# Substitutions in a minibinder against a Listeria booriae DUF4176 protein

The target is a DUF4176 domain-containing protein from Listeria booriae.

Target sequence: MDILKLGTVVSLKKGSQKIMIVSRFPLYNENGKKGYFDYSACFYPTGLVGPAVYFFNHEDIDEIYFEGYEDSSELDFQKKMQEEMKNNVHIKLQVEK

Starting binder sequence: SYDAKALILPPGAGDPDKAAQQFKPYIELFIRIVKASTNPDLKRNLKGAVHNLGELYLKHSSDPDAKAKRDAWKAAVDSQ

A model of the two together, with the target as the first chain:
Amino acid sequence: MDILKLGTVVSLKKGSQKIMIVSRFPLYNENGKKGYFDYSACFYPTGLVGPAVYFFNHEDIDEIYFEGYEDSSELDFQKKMQEEMKNNVHIKLQVEK
Amino acid sequence: SYDAKALILPPGAGDPDKAAQQFKPYIELFIRIVKASTNPDLKRNLKGAVHNLGELYLKHSSDPDAKAKRDAWKAAVDSQ
Repeated sequence: MDILKLGTVVSLKKGSQKIMIVSRFPLYNENGKKGYFDYSACFYPTGLVGPAVYFFNHEDIDEIYFEGYEDSSELDFQKKMQEEMKNNVHIKLQVEK
Repeated sequence: SYDAKALILPPGAGDPDKAAQQFKPYIELFIRIVKASTNPDLKRNLKGAVHNLGELYLKHSSDPDAKAKRDAWKAAVDSQ
């Protein structure tokens, strides 16, 4: 599965508001929870509000409204990062139910 | 719900209470924009933002009135 690009605008299955992807494979390490999510995102169209960000996985996405910018560096990043993730020792976390 | 559990303060963001206080002027601005807008997509997006920021404020703020503020912000956007 291809990694969604920076600037991609989505909604989550339990929400209707739009959010915009700002990171891929962010590490999450707080109070005994250590691992990663597929993405983090800011609000759309307003952007970052202080340090608050959404953390979620590809399976949490309901709809994709816009796919972000792609160039040769993005394509190579996706190949290299997917190779890194094959041997990733970090635990993939899930959005709290 | 607007999937509030996905919105968090990441580790290393500094003092959680200070971070939560940063939300207030944005929440209040977003409420004003919702009240002034006739665009249903913008209203939907900002209502979600106010709901989720309000929950995060309640979770992390030391304000003894945090729940009352969260409830008032939620009511303000839900009426729109």

Every structure and outcome here is a model's prediction, not an experimental result.

## F23L and N45Y

Binder F23, in helix 2, rests on target A52, while binder N45, in helix 3, hydrogen-bonds to the backbone of target K18. Should the binder carry F23L and N45Y, its predicted affinity will fall sharply, so the starting design remains the incumbent.

The leucine only grazes target V49, P51 and A52, perhaps too small to replace the ring. The tyrosine hydrogen-bonds to target Q17 and K18. Either substitution could be responsible.

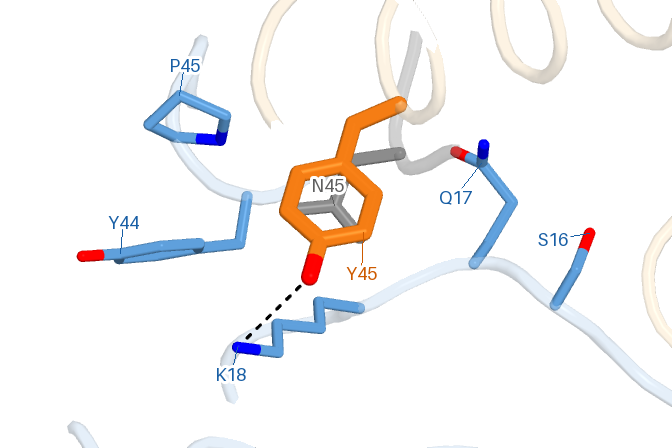
N45Y near target Q17 and K18, with the old side chain gray, the new one orange and target residues blue. Dashes in these pictures mark polar contacts in a single prediction; the text goes by what most predictions agree on, which may be fewer bonds.

## L7G and Y26D

L7, on the binder's strand, nestles against target F43, A52, V53 and Y54. Y26, in helix 2, touches target V49. The binder with L7G and Y26D is predicted to underperform the incumbent by far.

The model cannot place it reliably. Stripping away nonpolar surface and adding charge beside a valine probably undermines the hydrophobic interface.

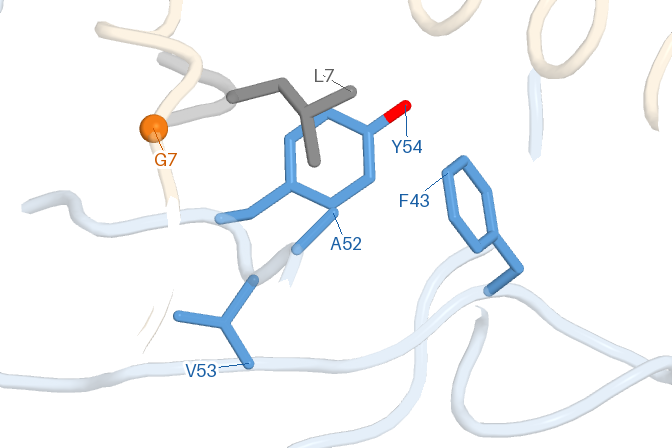
L7G, overlaid on the earlier design's pose, with target F43, A52, V53 and Y54.

## F23L and L42I

Binder F23 touches target A52, and binder L42, in helix 3, touches target P45. Following F23L and L42I, modelled binding is reduced.

L23 again brushes the target only lightly, and I42 finds no lasting contact. Looser packing may explain the loss, but F23L is never tested alone.

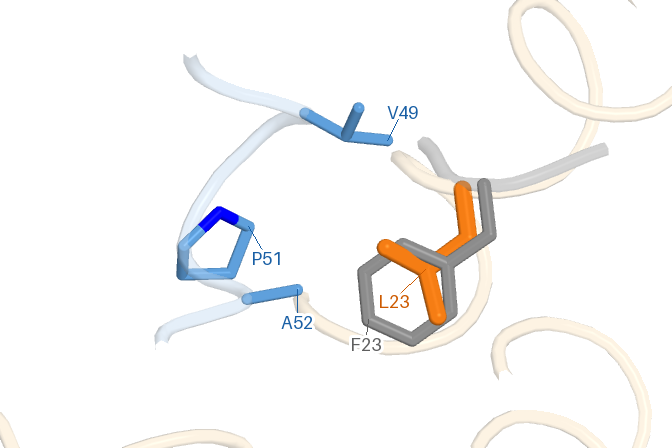
F23L beside target V49, P51 and A52.

## A6G and R44E

Binder A6, ending helix 1, shares a backbone hydrogen bond with target F55. R44, in helix 3, leans on target S16. Against the target, the A6G and R44E variant is predicted to perform worse than the incumbent.

G6 keeps the backbone bond, and E44 hydrogen-bonds to target S16. Glycine's flexibility or the charge reversal could be costly, but the contacts do not settle it.

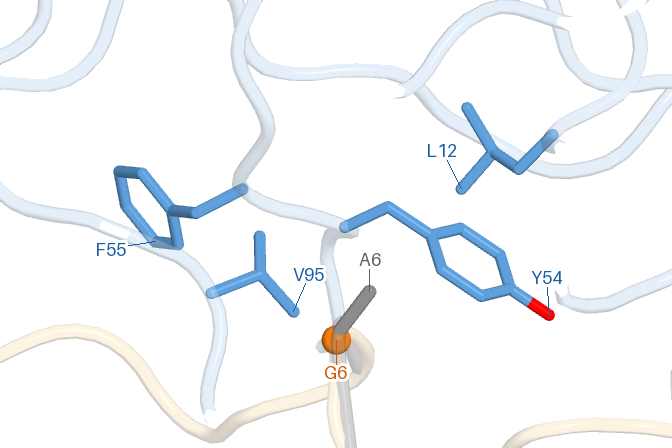
A6G with target L12, Y54, F55 and V95.

## K5H and L53I

K5, in the binder's helix 1, lies along target E96 and K97 and hydrogen-bonds to the latter's backbone. L53, in helix 3, meets target F43 and V49. With K5H and L53I, the binder is expected to bind less strongly.

H5 loses the hydrogen bond and only skims target V95 and E96, whereas I53 keeps the leucine's partners. This suggests a loss at position 5, although isoleucine's branching may also strain the helix.

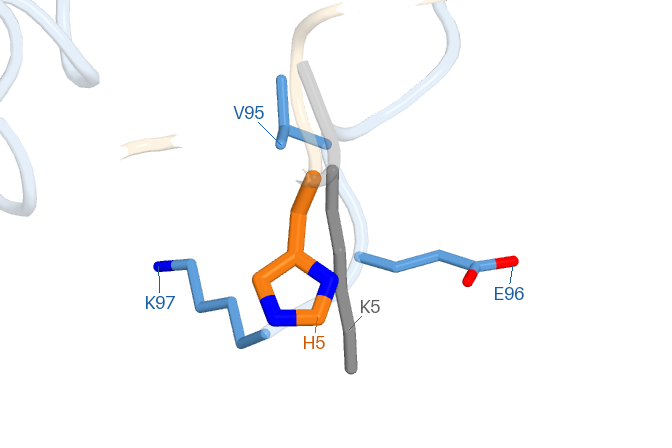
K5H near target V95, E96 and K97.

## K5F

This variant replaces only binder K5, the partner of target E96 and K97. Should the binder carry K5F, its computed affinity will fall.

F5 turns up against target F43, A52, V53 and Y54, the patch L7 occupies in the incumbent. A second hydrophobic side chain may compete for that site and draw the binder into a poorer arrangement.

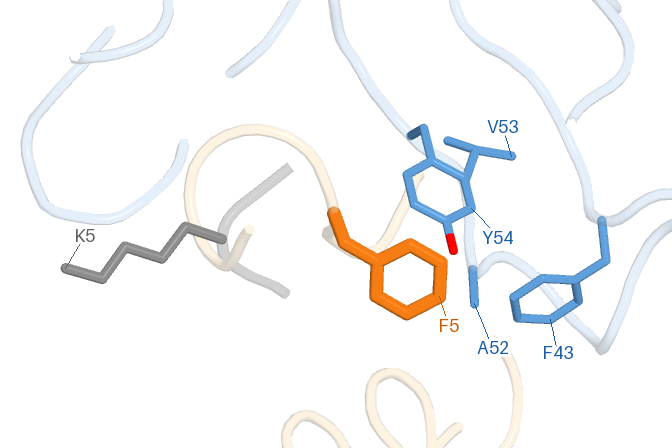
K5F with target F43, A52, V53 and Y54, the old binder overlaid on the new pose.

## I8R

I8, on the binder's strand, contacts target Y28 and F55 and pairs its backbone with target V53. The binder with I8R is predicted to outbind the incumbent and takes its place.

R8 preserves those interactions, reaches target F37 and forms a salt bridge with target E30. Arginine likely suits the site because its long stem can lie against aromatic rings while its charged tip meets the acid. Neighbouring binder L9 also gains a backbone hydrogen bond to target Y28.

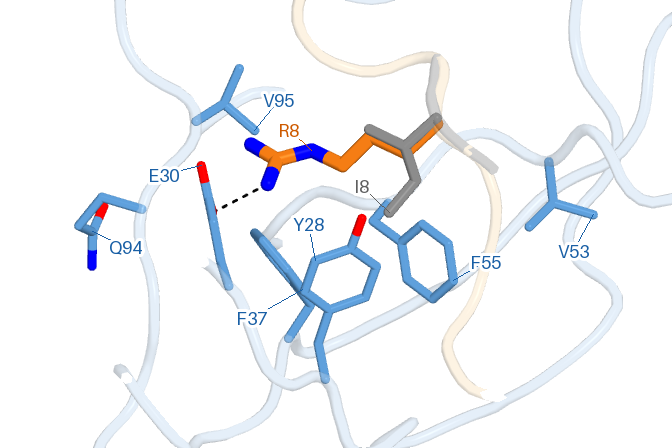
I8R among target Y28, E30, F37, V53 and F55.

## P11F

In the incumbent, P11 of the loop after the strand rests on target Y28. Following P11F, predicted binding is reduced.

The phenylalanine touches target N29 instead. It gives up an aromatic partner for a polar one, and the loop may also miss proline's rigidity.

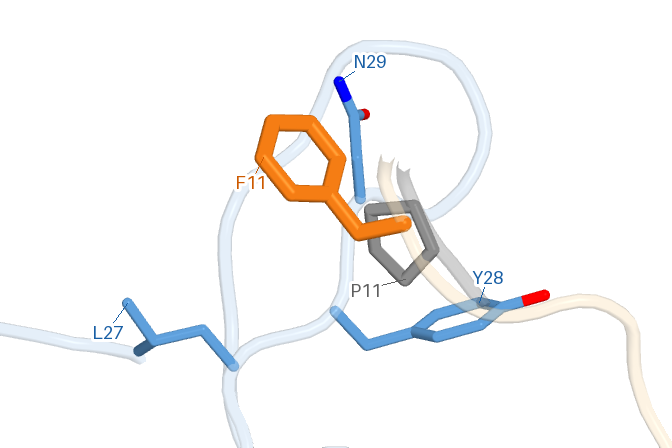
P11F near target L27, Y28 and N29.

## L7M

Binder L7 occupies the patch formed by target F43, A52, V53 and Y54. Against the target, the L7M variant performs far worse than the incumbent in the model.

Methionine touches the same residues, so the contacts do not explain the drop. Leucine's branched, less flexible shape may simply fit better.

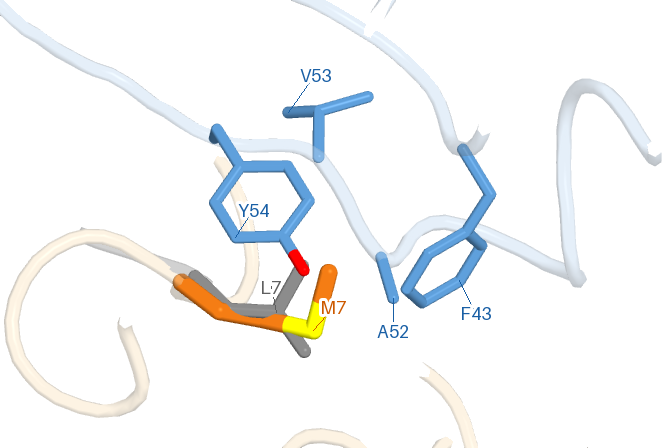
L7M against target F43, A52, V53 and Y54.

## K5N and N52D

Binder K5 still lies along target E96 and K97, and N52, in helix 3, hydrogen-bonds to target Y54. If the binder is edited by K5N and N52D, it is expected to bind more strongly. Both are carried forward.

N5 hydrogen-bonds to the backbone of target E96. D52 holds on to target Y54 and adds a hydrogen bond to target Q17. Compact polar side chains plausibly suit both sites, though neither substitution can be credited alone.

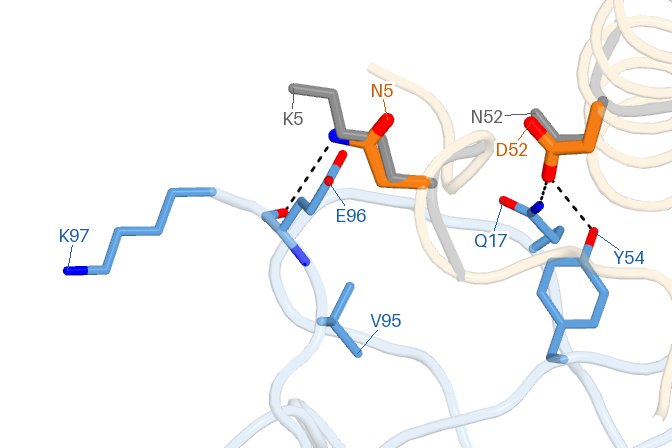
K5N and N52D with target Q17, Y54, V95, E96 and K97.

## L9Q

The side chain of L9, ending the binder's strand, makes only glancing contact with target Y28 and P51. Should the binder carry L9Q, its predicted affinity will fall steeply.

Q9 settles against target P51, while binder D3 loses its hydrogen bond to target Q17. These shifts hardly account for so large a loss; the leucine may instead support the binder's own fold.

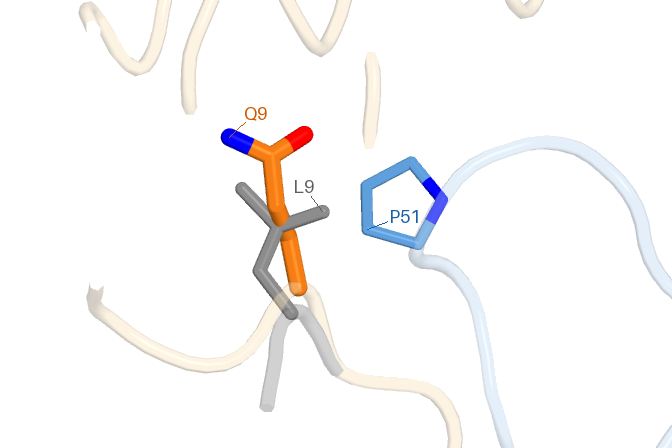
L9Q beside target P51.

## A19F and Y26F

In the binder's helix 2, A19 touches target P51 and Y26 touches target V49. The binder with A19F and Y26F is predicted to fall far short of the incumbent.

Both phenylalanines keep those partners, leaving the cause unclear. Crowding at position 19 or the missing hydroxyl at position 26 could contribute.

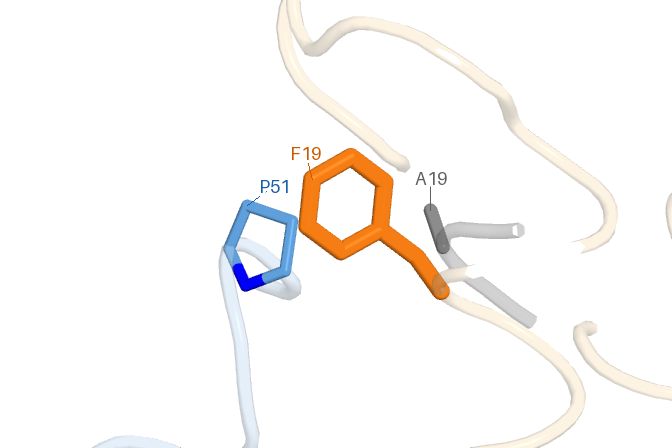
A19F beside target P51.

## R8D and L53R

Binder R8 lies against target Y28, F37 and F55 and pairs with target E30, while binder L53 covers target F43 and V49. Following R8D and L53R, modelled binding is greatly reduced.

No dependable pose emerges. Aspartate would likely repel target E30, and arginine would bring charge to a hydrophobic surface; either might be enough.

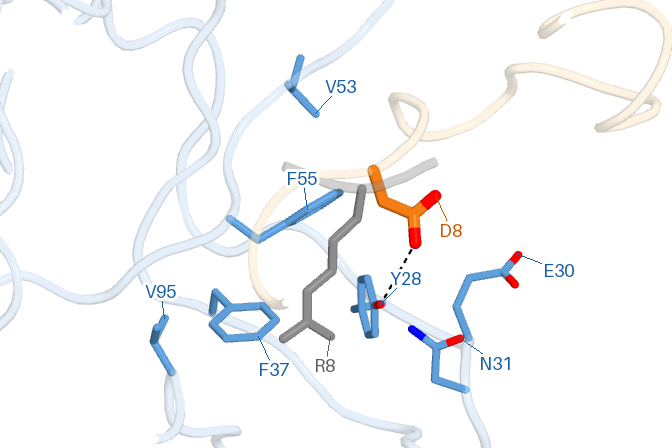
R8D with target Y28, E30, F37 and F55.

## D3W and P10A

D3, in the binder's helix 1, touches target L12 and Y54 and hydrogen-bonds to target G15 and Q17. P10, in the binder's loop, rests on target P51 and F55. Against the target, the D3W and P10A variant is predicted to perform better, and it becomes the incumbent.

W3 spreads across target S11, L12, G15, Q17, I19 and Y54 and hydrogen-bonds to the backbone of target K13. A10, which has the amide hydrogen that proline lacks, forms a backbone hydrogen bond with target P51. Fuller packing and extended backbone pairing may both help, but their effects are not separated.

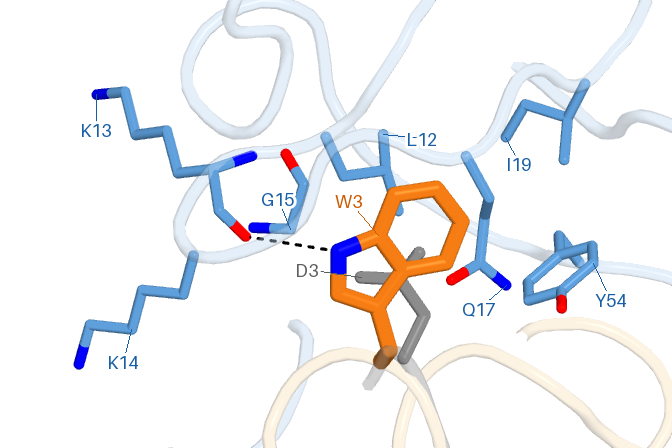
D3W among target L12, K13, G15, Q17, I19 and Y54.

## A6D

Binder A6 now touches target V95 as well as bonding to the backbone of target F55. With A6D, the binder is expected to bind less strongly.

D6 retains the backbone bond but meets target L12 and Y54, and binder Y2 loses its hold on target K13 and D60. A charge probably sits poorly in these largely nonpolar surroundings.

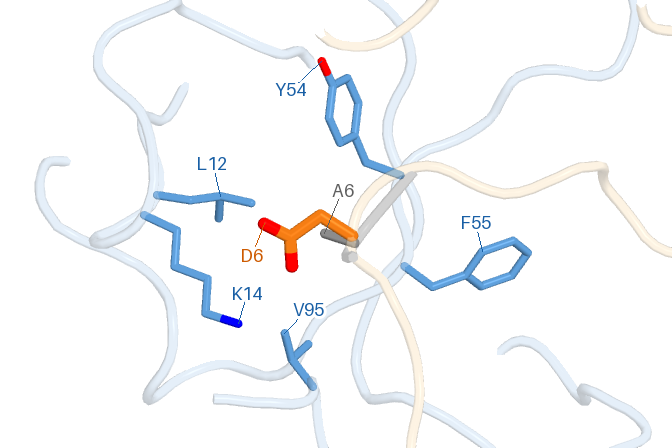
A6D with target L12, Y54, F55 and V95.

## Y2G and R8L

Y2, in the binder's helix 1, contacts target K13, K14, V95 and K97 and hydrogen-bonds to target D60. Binder R8 joins aromatic packing to its salt bridge with target E30. Should the binder carry Y2G and R8L, its computed affinity will fall.

G2 merely brushes target E96. L8 keeps target Y28, F55 and V53 but loses E30 and F37, resembling the original isoleucine. Both losses plausibly contribute.

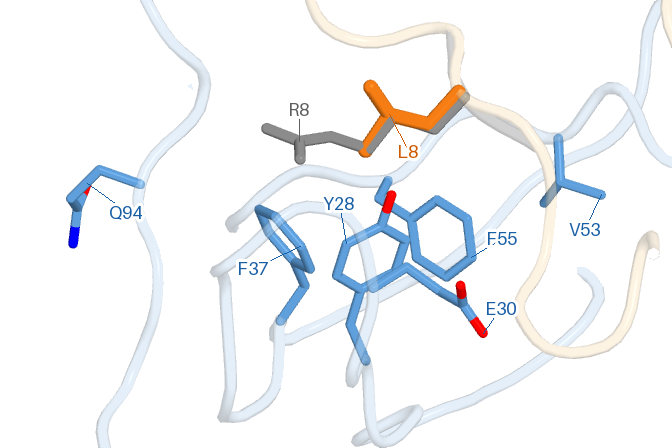
R8L with target Y28, E30, F37, V53 and F55.

## The final design

The best design carries D3W, K5N, I8R, P10A and N52D. It is predicted to bind far better than the starting design, with a confidently modelled interface.

Final binder sequence: SYWANALRLAPGAGDPDKAAQQFKPYIELFIRIVKASTNPDLKRNLKGAVHDLGELYLKHSSDPDAKAKRDAWKAAVDSQ

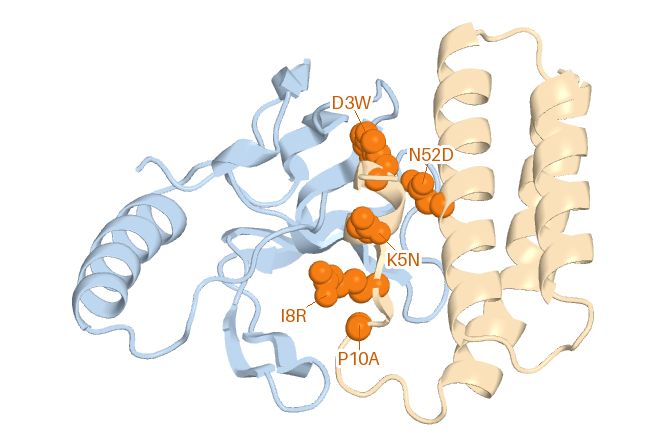
The final complex, with the target pale blue, the binder pale orange and side chains that differ from the start as orange spheres.

## What this target wants

The predictions favor a binder whose backbone pairs with target F55, V53 and P51 through positions 6, 8 and 10. The clearest side-chain preferences, each tested alone, are leucine at 7 for the patch around target F43, arginine at 8 for target E30 and the nearby rings, alanine at 6, leucine at 9 and proline at 11.

Paired substitutions lend less certain support to tyrosine at binder position 2, tryptophan at 3 near target L12 and I19, asparagine at 5, alanine at 10 and aspartate at 52 beside target Q17 and Y54. They also favor keeping binder F23, Y26 and L53 over the surface around target V49 and A52.

The predictions argue against charge facing nonpolar patches, a hydrophobic ring at binder position 5 and, more tentatively, glycine in the amino-terminal contact segment. Even a mild swap such as L7M can keep every partner and still lose much of the predicted affinity.